# A 68-residue minibinder against a GNAT family N-acetyltransferase from Limosilactobacillus

Target: MDHKITIIPTSQITHQHMALYLTADPEEAVVNKYLPRCAAFELRIAHELAGVILLEPLDYQQIEIKNIAVAAHFQGHGYGKALVQFAKRYARLHQATSLVVGTGSTSVEPLLLYQKCGFRPYQIDQDFFTRNYHQPIYEHGIRLRDMIRLVVHLQ

Starting binder: MTEEEKRKQFNTMTAALGIIFKHDYEELSDEELDKLIDEAVRKVAEPEKYEFTAKLLKKAFRKVRAEE

Co-folded model of the target and the binder:
């Protein structure tokens, strides 16, 4: 039986929320820098915290997904897609003309997710993760260096 | 509008949506939602922008609801 999917504003960021943010972006100092600029939302399944998303207005016509994560035991059920679809709805309500996201070049599942949601790559920011993070990040046995930036245009 | 005016309007929209999203707005009728939108806009927009901002949000919500 499918549970009701509810995406609501996050009223207070708890340790549980921060733990989820860090699964997507492992350096707390980096997350803490952008978090105050973001609108925060969370996905709940049967009243449990299943996912998070942080959305930053960049200017009057563009919104960026800064962080998105689904808790491990809720993965594989389409909740990441639901969060991205919510971001598109939020951006349209906000009168934004585009939604952007950056993800690691080794981040296979997010790259696939965003492209299935209509995003297309438009820029490679080489050495983004080596310049901006204090600790090396590894994915799939490969040191993460480069950010792929993707955009979807909204009507 | 100037770029500064567009940015201020965008920030106003962000603040108004933040207020609206604190409510269970999806369960509201269009009329009830319009009232909530008017209330939210009055809290965050400059008085000369109330009607314009509220009209934009009401139109946006109707468009989104029609797509659902």
């Amino acid at each position: 039986m499918d549970h009701k999917i509810t995406i609501i504003p996050t009223s207070q960021i708890t340790h549980q929320h921060m733990a989820l943010y860090l699964t997507a972006d492992p350096e707390e100092a980096v997350v803490n820098k952008y978090l105050p600029r973001c609108a925060a939302f969370e996905l709940r399944i049967a009243h449990e915290l299943a996912g998070v998303i942080l959305l930053e207005p960049l200017d009057y016509q563009q919104i960026e997904i800064k962080n998105i994560a689904v808790a491990a035991h809720f993965q594989g059920h389409g909740y990441g897609k639901a969060l991205v679809q919510f971001a598109k709805r939020y951006a349209r309500l906000h009168q934004a003309t585009s939604l952007v996201v950056g993800t690691g070049s080794t981040s296979v599942e997010p790259l696939l997710l965003y492209q299935k949601c209509g995003f297309r790559p438009y820029q490679i920011d080489q050495d983004f993760f080596t310049r901006n993070y204090h600790q090396p990040i590894y994915e799939h046995g490969i040191r993460l260096r480069d950010m792929i930036r993707l955009v979807v245009h909204l009507q | 509008m100037t770029e500064e005016e567009k940015r201020k309007q965008f920030n106003t929209m962000t603040a108004a949506l933040g207020i609206i999203f604190k409510h269970d707005y999806e369960e509201l009728s269009d009329e009830e939602l319009d009232k909530l939108i008017d209330e939210a806009v009055r809290k965050v927009a400059e008085p000369e922008k109330y009607e314009f901002t509220a009209k934009l949000l009401k139109k946006a919500f109707r468009k989104v609801r029609a797509e659902e």

The structures and binding effects described here are all inferred by computation, and none has been observed experimentally.

## Binder helix 1 and its partner helix 3

T to I at position 14 is a probable impairment to binding, relative to the starting design. The substitution trades a hydroxyl for more hydrocarbon in binder helix 1. Neither sequence settles into a reliable pose on the target, so there are no contacts to explain the drop. The starting design remains the parent, the best design so far, on which the next is built.

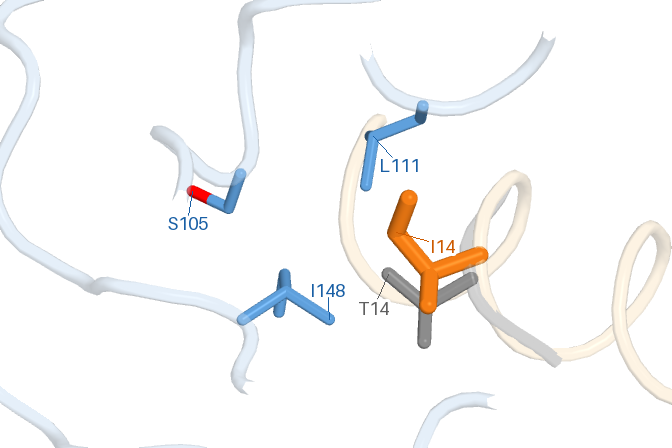
T to I at position 14 with target S105, L111 and I148; in the close-ups the old side chain is gray, the new one orange and target residues blue. Each close-up shows one of several predicted models, with close polar atoms joined by dashes; some don't hold up in repeat predictions, and the text doesn't count them.

If F to T at position 21, F to L at position 61 and E to D at position 68 are tested together, the design should come out behind the parent. Helices 1 and 3 each lose an aromatic ring, and the terminal acid gets shorter. The pose is still uncertain, and no single substitution can be blamed.

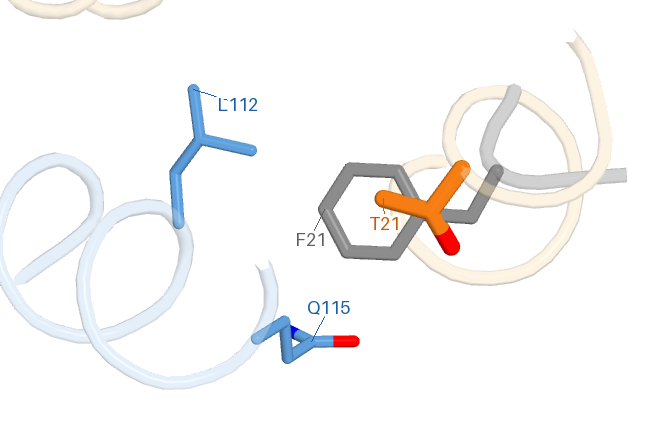
F to T at position 21, with target L112 and Q115.

F to E at position 21, alone, takes predicted binding down from the parent's. A charge replaces a large nonpolar ring. This suggests that the position prefers a hydrophobic side chain, though neither design docks clearly enough to identify its partners.

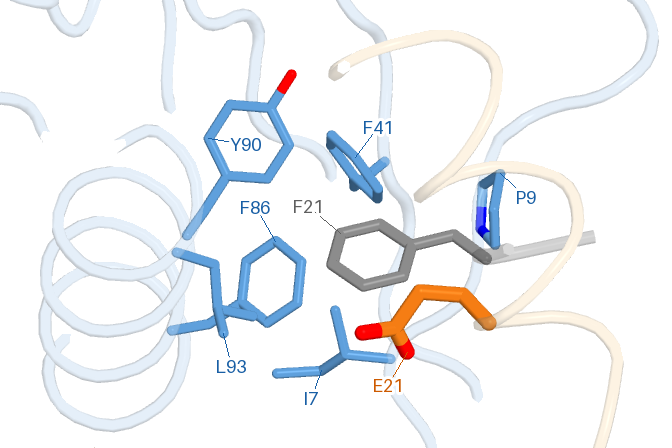
F to E at position 21, with target P9, F41, F86, Y90 and L93 among the residues drawn.

The design with T to A at position 14, F to L at position 21 and E to D at position 26 should bind the target less tightly than the parent. All three side chains shrink, and the binding mode stays unresolved. Position 21 is still hydrophobic here, but the accompanying substitutions hide whether leucine could stand in for the ring.

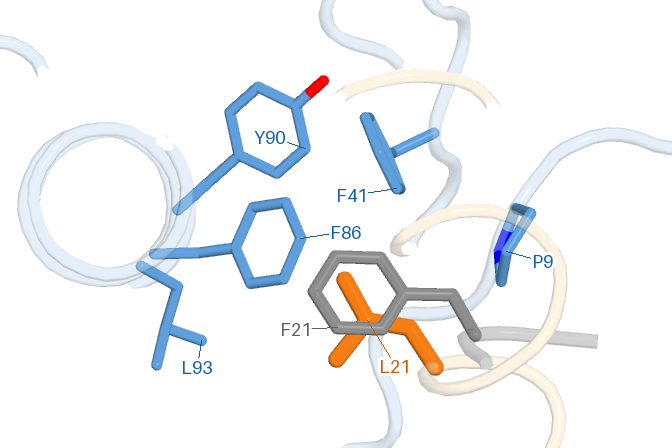
F to L at position 21, with target P9, F41, F86, Y90 and L93.

With K to R at position 6, E to S at position 27 and L to R at position 57, the parent is expected to remain the better binder. Together these make the binder more positive, across helix 1, the following loop and helix 3. No dependable pose emerges, so the cause is open.

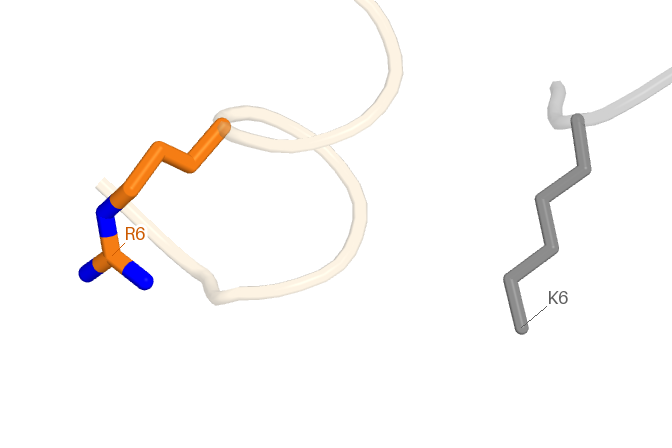
K to R at position 6, with no target residue near enough to draw.

Following L to A at position 57, modelled binding is essentially unaltered. This design does find a pose, but binder A57 in helix 3 makes no lasting contact with the target. The substitution is not kept, and the starting design is still the parent.

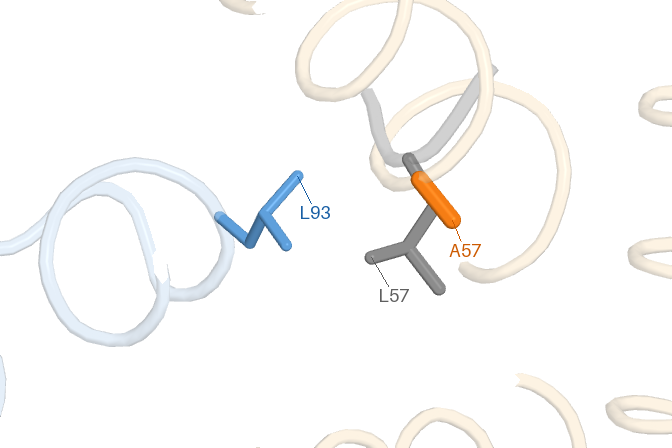
L to A at position 57, with target L93.

## The binder loop and the middle of helix 1

Y to P at position 25 is a probable large improvement. The parent has no trustworthy pose, whereas this design docks, although binder P25 has no steady partner on the target. The benefit may be indirect: proline restricts the backbone of the loop after helix 1, and it also removes a bulky ring. This design becomes the parent.

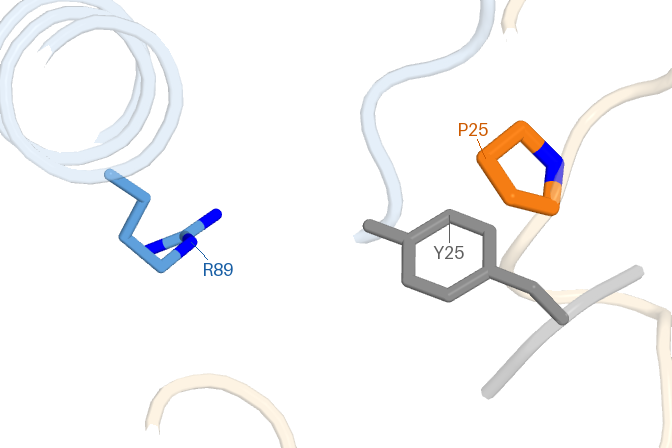
Y to P at position 25, with target R89.

If L to K at position 17 is tested, it should come out far behind the parent. Binder L17, in helix 1, rests against Y90, L93 and H94 on a target helix. With lysine, the model can no longer place the binder reliably. The likely reason is the cost of burying a charge against this largely nonpolar patch.

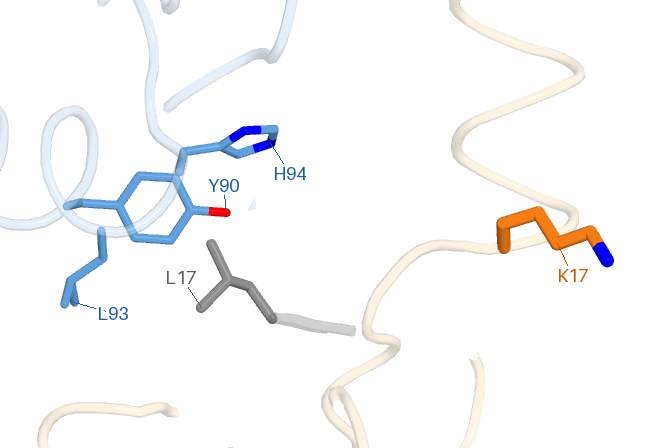
L to K at position 17, with target Y90, L93 and H94.

G to S at position 18 sends predicted binding down relative to the parent. Neither residue touches the target consistently, but binder D24 loses its packing against target P9. A polar hydroxyl at this point on helix 1 may disturb the nearby fit, though the contacts offer no direct cause.

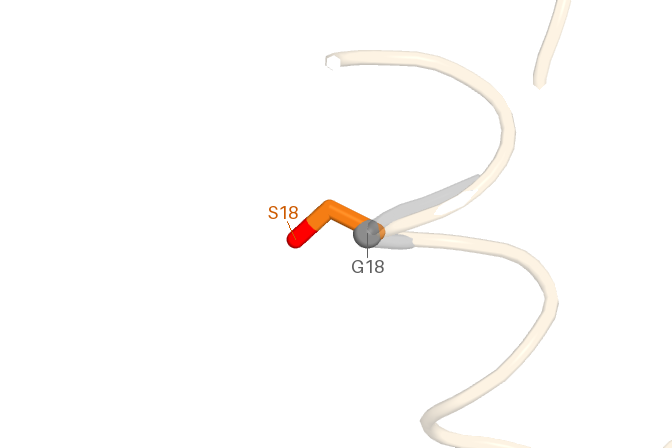
G to S at position 18, with no target residue within drawing range.

## The start of helix 1 and the loop beside target R89

The design with F to Y at position 10, K to S at position 22 and P to E at position 25 should bind the target more tightly than the parent. The pose shifts. Binder F10 lay against target Q61, H94 and A96, while Y10 lies against target P57, Y60 and H94. Binder S22 grazes target I8 and P9, where K22 had no steady contact, and binder E25 forms a salt bridge with target R89.

Elsewhere, binder E3 hydrogen-bonds to target Y60, binder K6 packs against the same ring, and binder F21 reaches target F86. In exchange, binder M13, T14 and D24 lose their packing on target H94, P57 and P9, respectively. The salt bridge is a plausible contributor, but no substitution is isolated. All three are carried into the new parent.

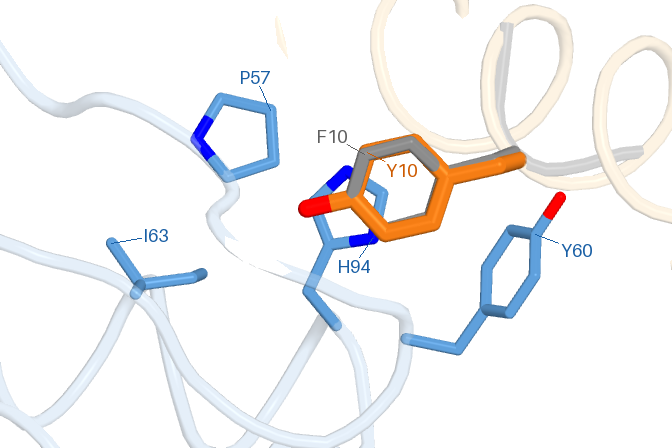
F to Y at position 10, with target P57, Y60, I63 and H94.

With E to W at position 25, the parent is expected to be the far better binder. Tryptophan packs against target R89 but cannot replace the salt bridge. Binder E26 also loses its packing on R89, and binder V64 comes away from target R92. Binder R65 no longer sits near the like-charged R89, but any relief seems insufficient. Since removing tyrosine here also helped, this loop position appears to suit an acid and to tolerate large aromatics poorly.

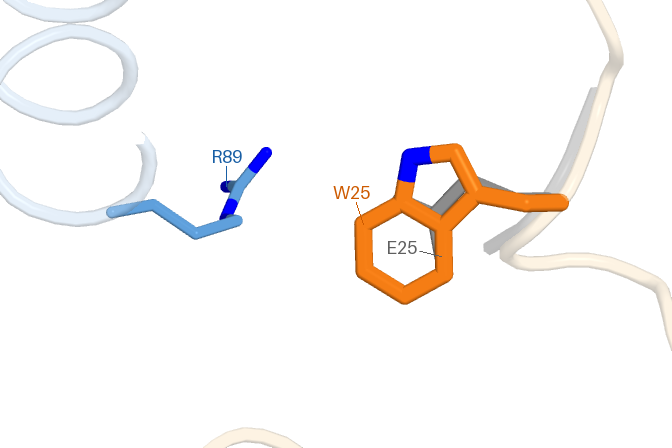
E to W at position 25, with target R89.

Following E to Q at position 3, modelled binding is reduced. Binder E3 packs against and hydrogen-bonds to target Y60, whereas Q3 only brushes target D59. Binder K6 leaves target Y60, and binder Y10 leaves both P57 and Y60. Y10 instead makes hydrogen bonds to the backbone of target Q61 and, through its own backbone, to target H94, which binder M13 also touches again. The rearrangement seems to cost more than it returns, but no one contact clearly accounts for that. E3 stays.

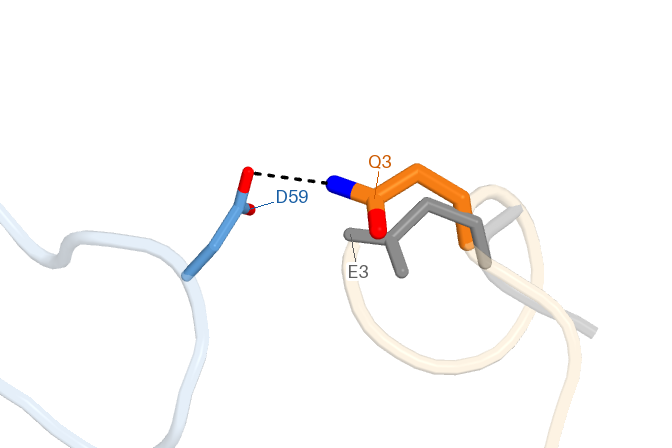
E to Q at position 3, with target D59.

## Helix 3 and the face of helix 1

K to H at position 63 is a probable large impairment. Binder K63, in helix 3, makes only glancing contact with target Q155, while histidine gains a hydrogen bond to target R92. The contacts do not explain the loss, and they show that a new hydrogen bond need not mean a better design.

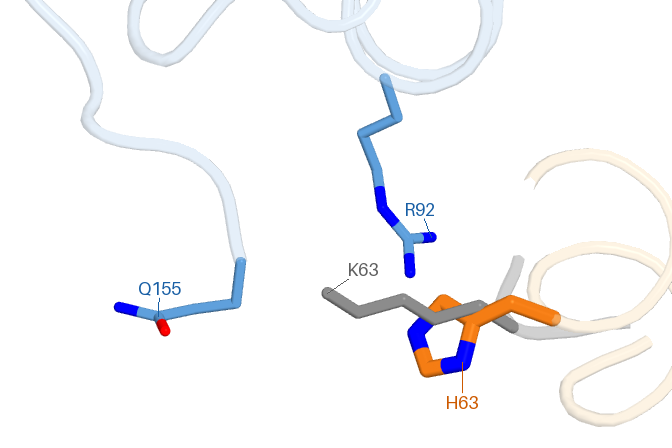
K to H at position 63, with target R92 and Q155.

If Y to L at position 10, F to A at position 61 and K to N at position 63 are tested together, the design should come out far behind the parent. In the parent, binder Y10 packs against target P57, Y60 and H94, binder F61 covers target L93, and binder K63 skims target Q155. The new design has no reliable pose. Stripping the ring from position 61 could weaken the hydrophobic contact, and replacing K63 has already proved costly alone, but the effects cannot be separated.

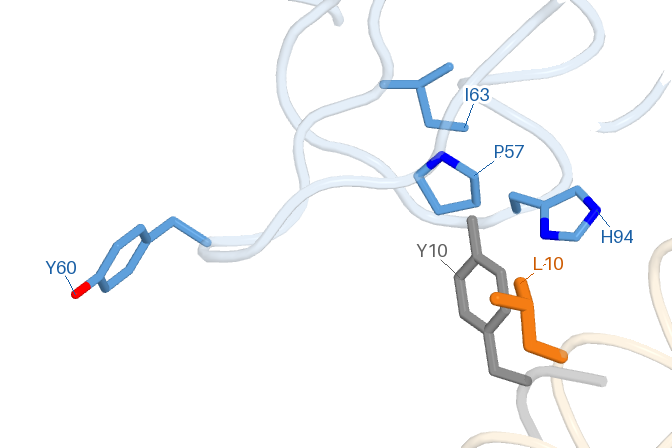
Y to L at position 10, with target P57, Y60, I63 and H94.

G to A at position 18 leaves predicted binding about flat against the parent. The added methyl turns a faint contact with target P9 into packing, without a clear gain. A small nonpolar group seems tolerated where serine, in an earlier parent, was unfavorable. G18 is retained.

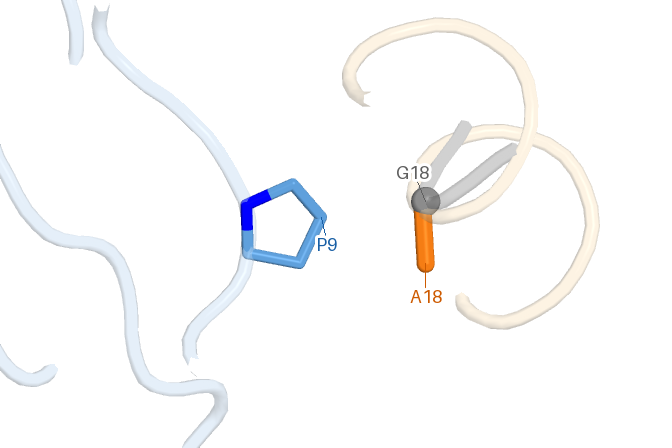
G to A at position 18, with target P9.

The design with Y to S at position 10 should bind the target more tightly than the parent. The ring's packing on target P57, Y60 and H94 disappears, and the backbone of binder S10 hydrogen-bonds to H94. Binder M13 regains its packing on H94, and binder K63 comes close to the like-charged target R92. Binder E3 loses its hydrogen bond to target Y60, and binder E26 its packing on target R89.

The smaller side chain may let helix 1 settle better against target H94. The result also suggests that the contacts with target Y60 are dispensable. This substitution is kept.

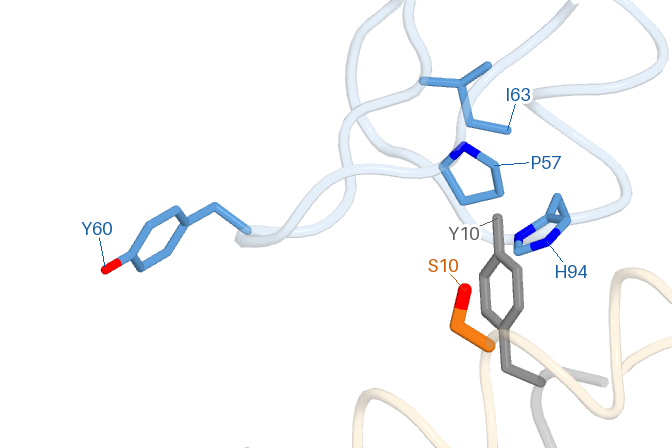
Y to S at position 10, with target P57, Y60, I63 and H94.

## The whole interface

The design with S10 is the best overall. It has a confidently modelled interface and is predicted to bind far better than the starting design. Its net substitutions are F to S at position 10, K to S at position 22 and Y to E at position 25.

Final binder: MTEEEKRKQSNTMTAALGIIFSHDEEELSDEELDKLIDEAVRKVAEPEKYEFTAKLLKKAFRKVRAEE

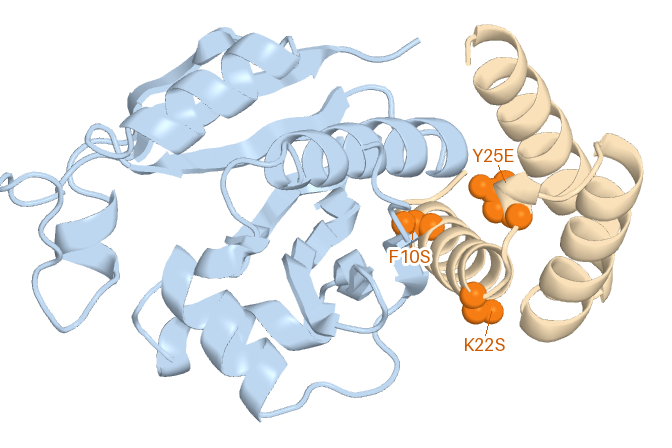
The final complex, with the target pale blue, the binder pale orange and side chains that differ from the start as orange spheres.

The predictions favor a hydrophobic center built around target Y90 and L93. Binder L17 packs against both and against target H94, while binder F21 spans target P9, F41, F86, Y90 and L93. From helix 3, binder A60, F61 and V64 also cover L93. Keep these positions nonpolar, and especially avoid charges at 17 and 21.

Around target H94, the predictions favor a small residue at binder position 10, with binder M13 packing and T14 donating or accepting a hydrogen bond. Isoleucine at 14 fared worse, although only in the undocked starting design. Near target P9, glycine or alanine suits binder position 18, and binder S22 adds packing.

The target's arginines call for acids at the rim. Binder E25, E26 and E68 form salt bridges with target R89, and binder E67 with target R92. Of these, position 25 has the most direct support, and large aromatics there are best avoided. The predictions also favor keeping binder K63, which hydrogen-bonds to the backbone of target Q155, and binder E3, which beat glutamine in an earlier parent. Both sit near like charges, target R92 and D59 respectively, so an apparent charge conflict alone is a poor reason to replace a residue.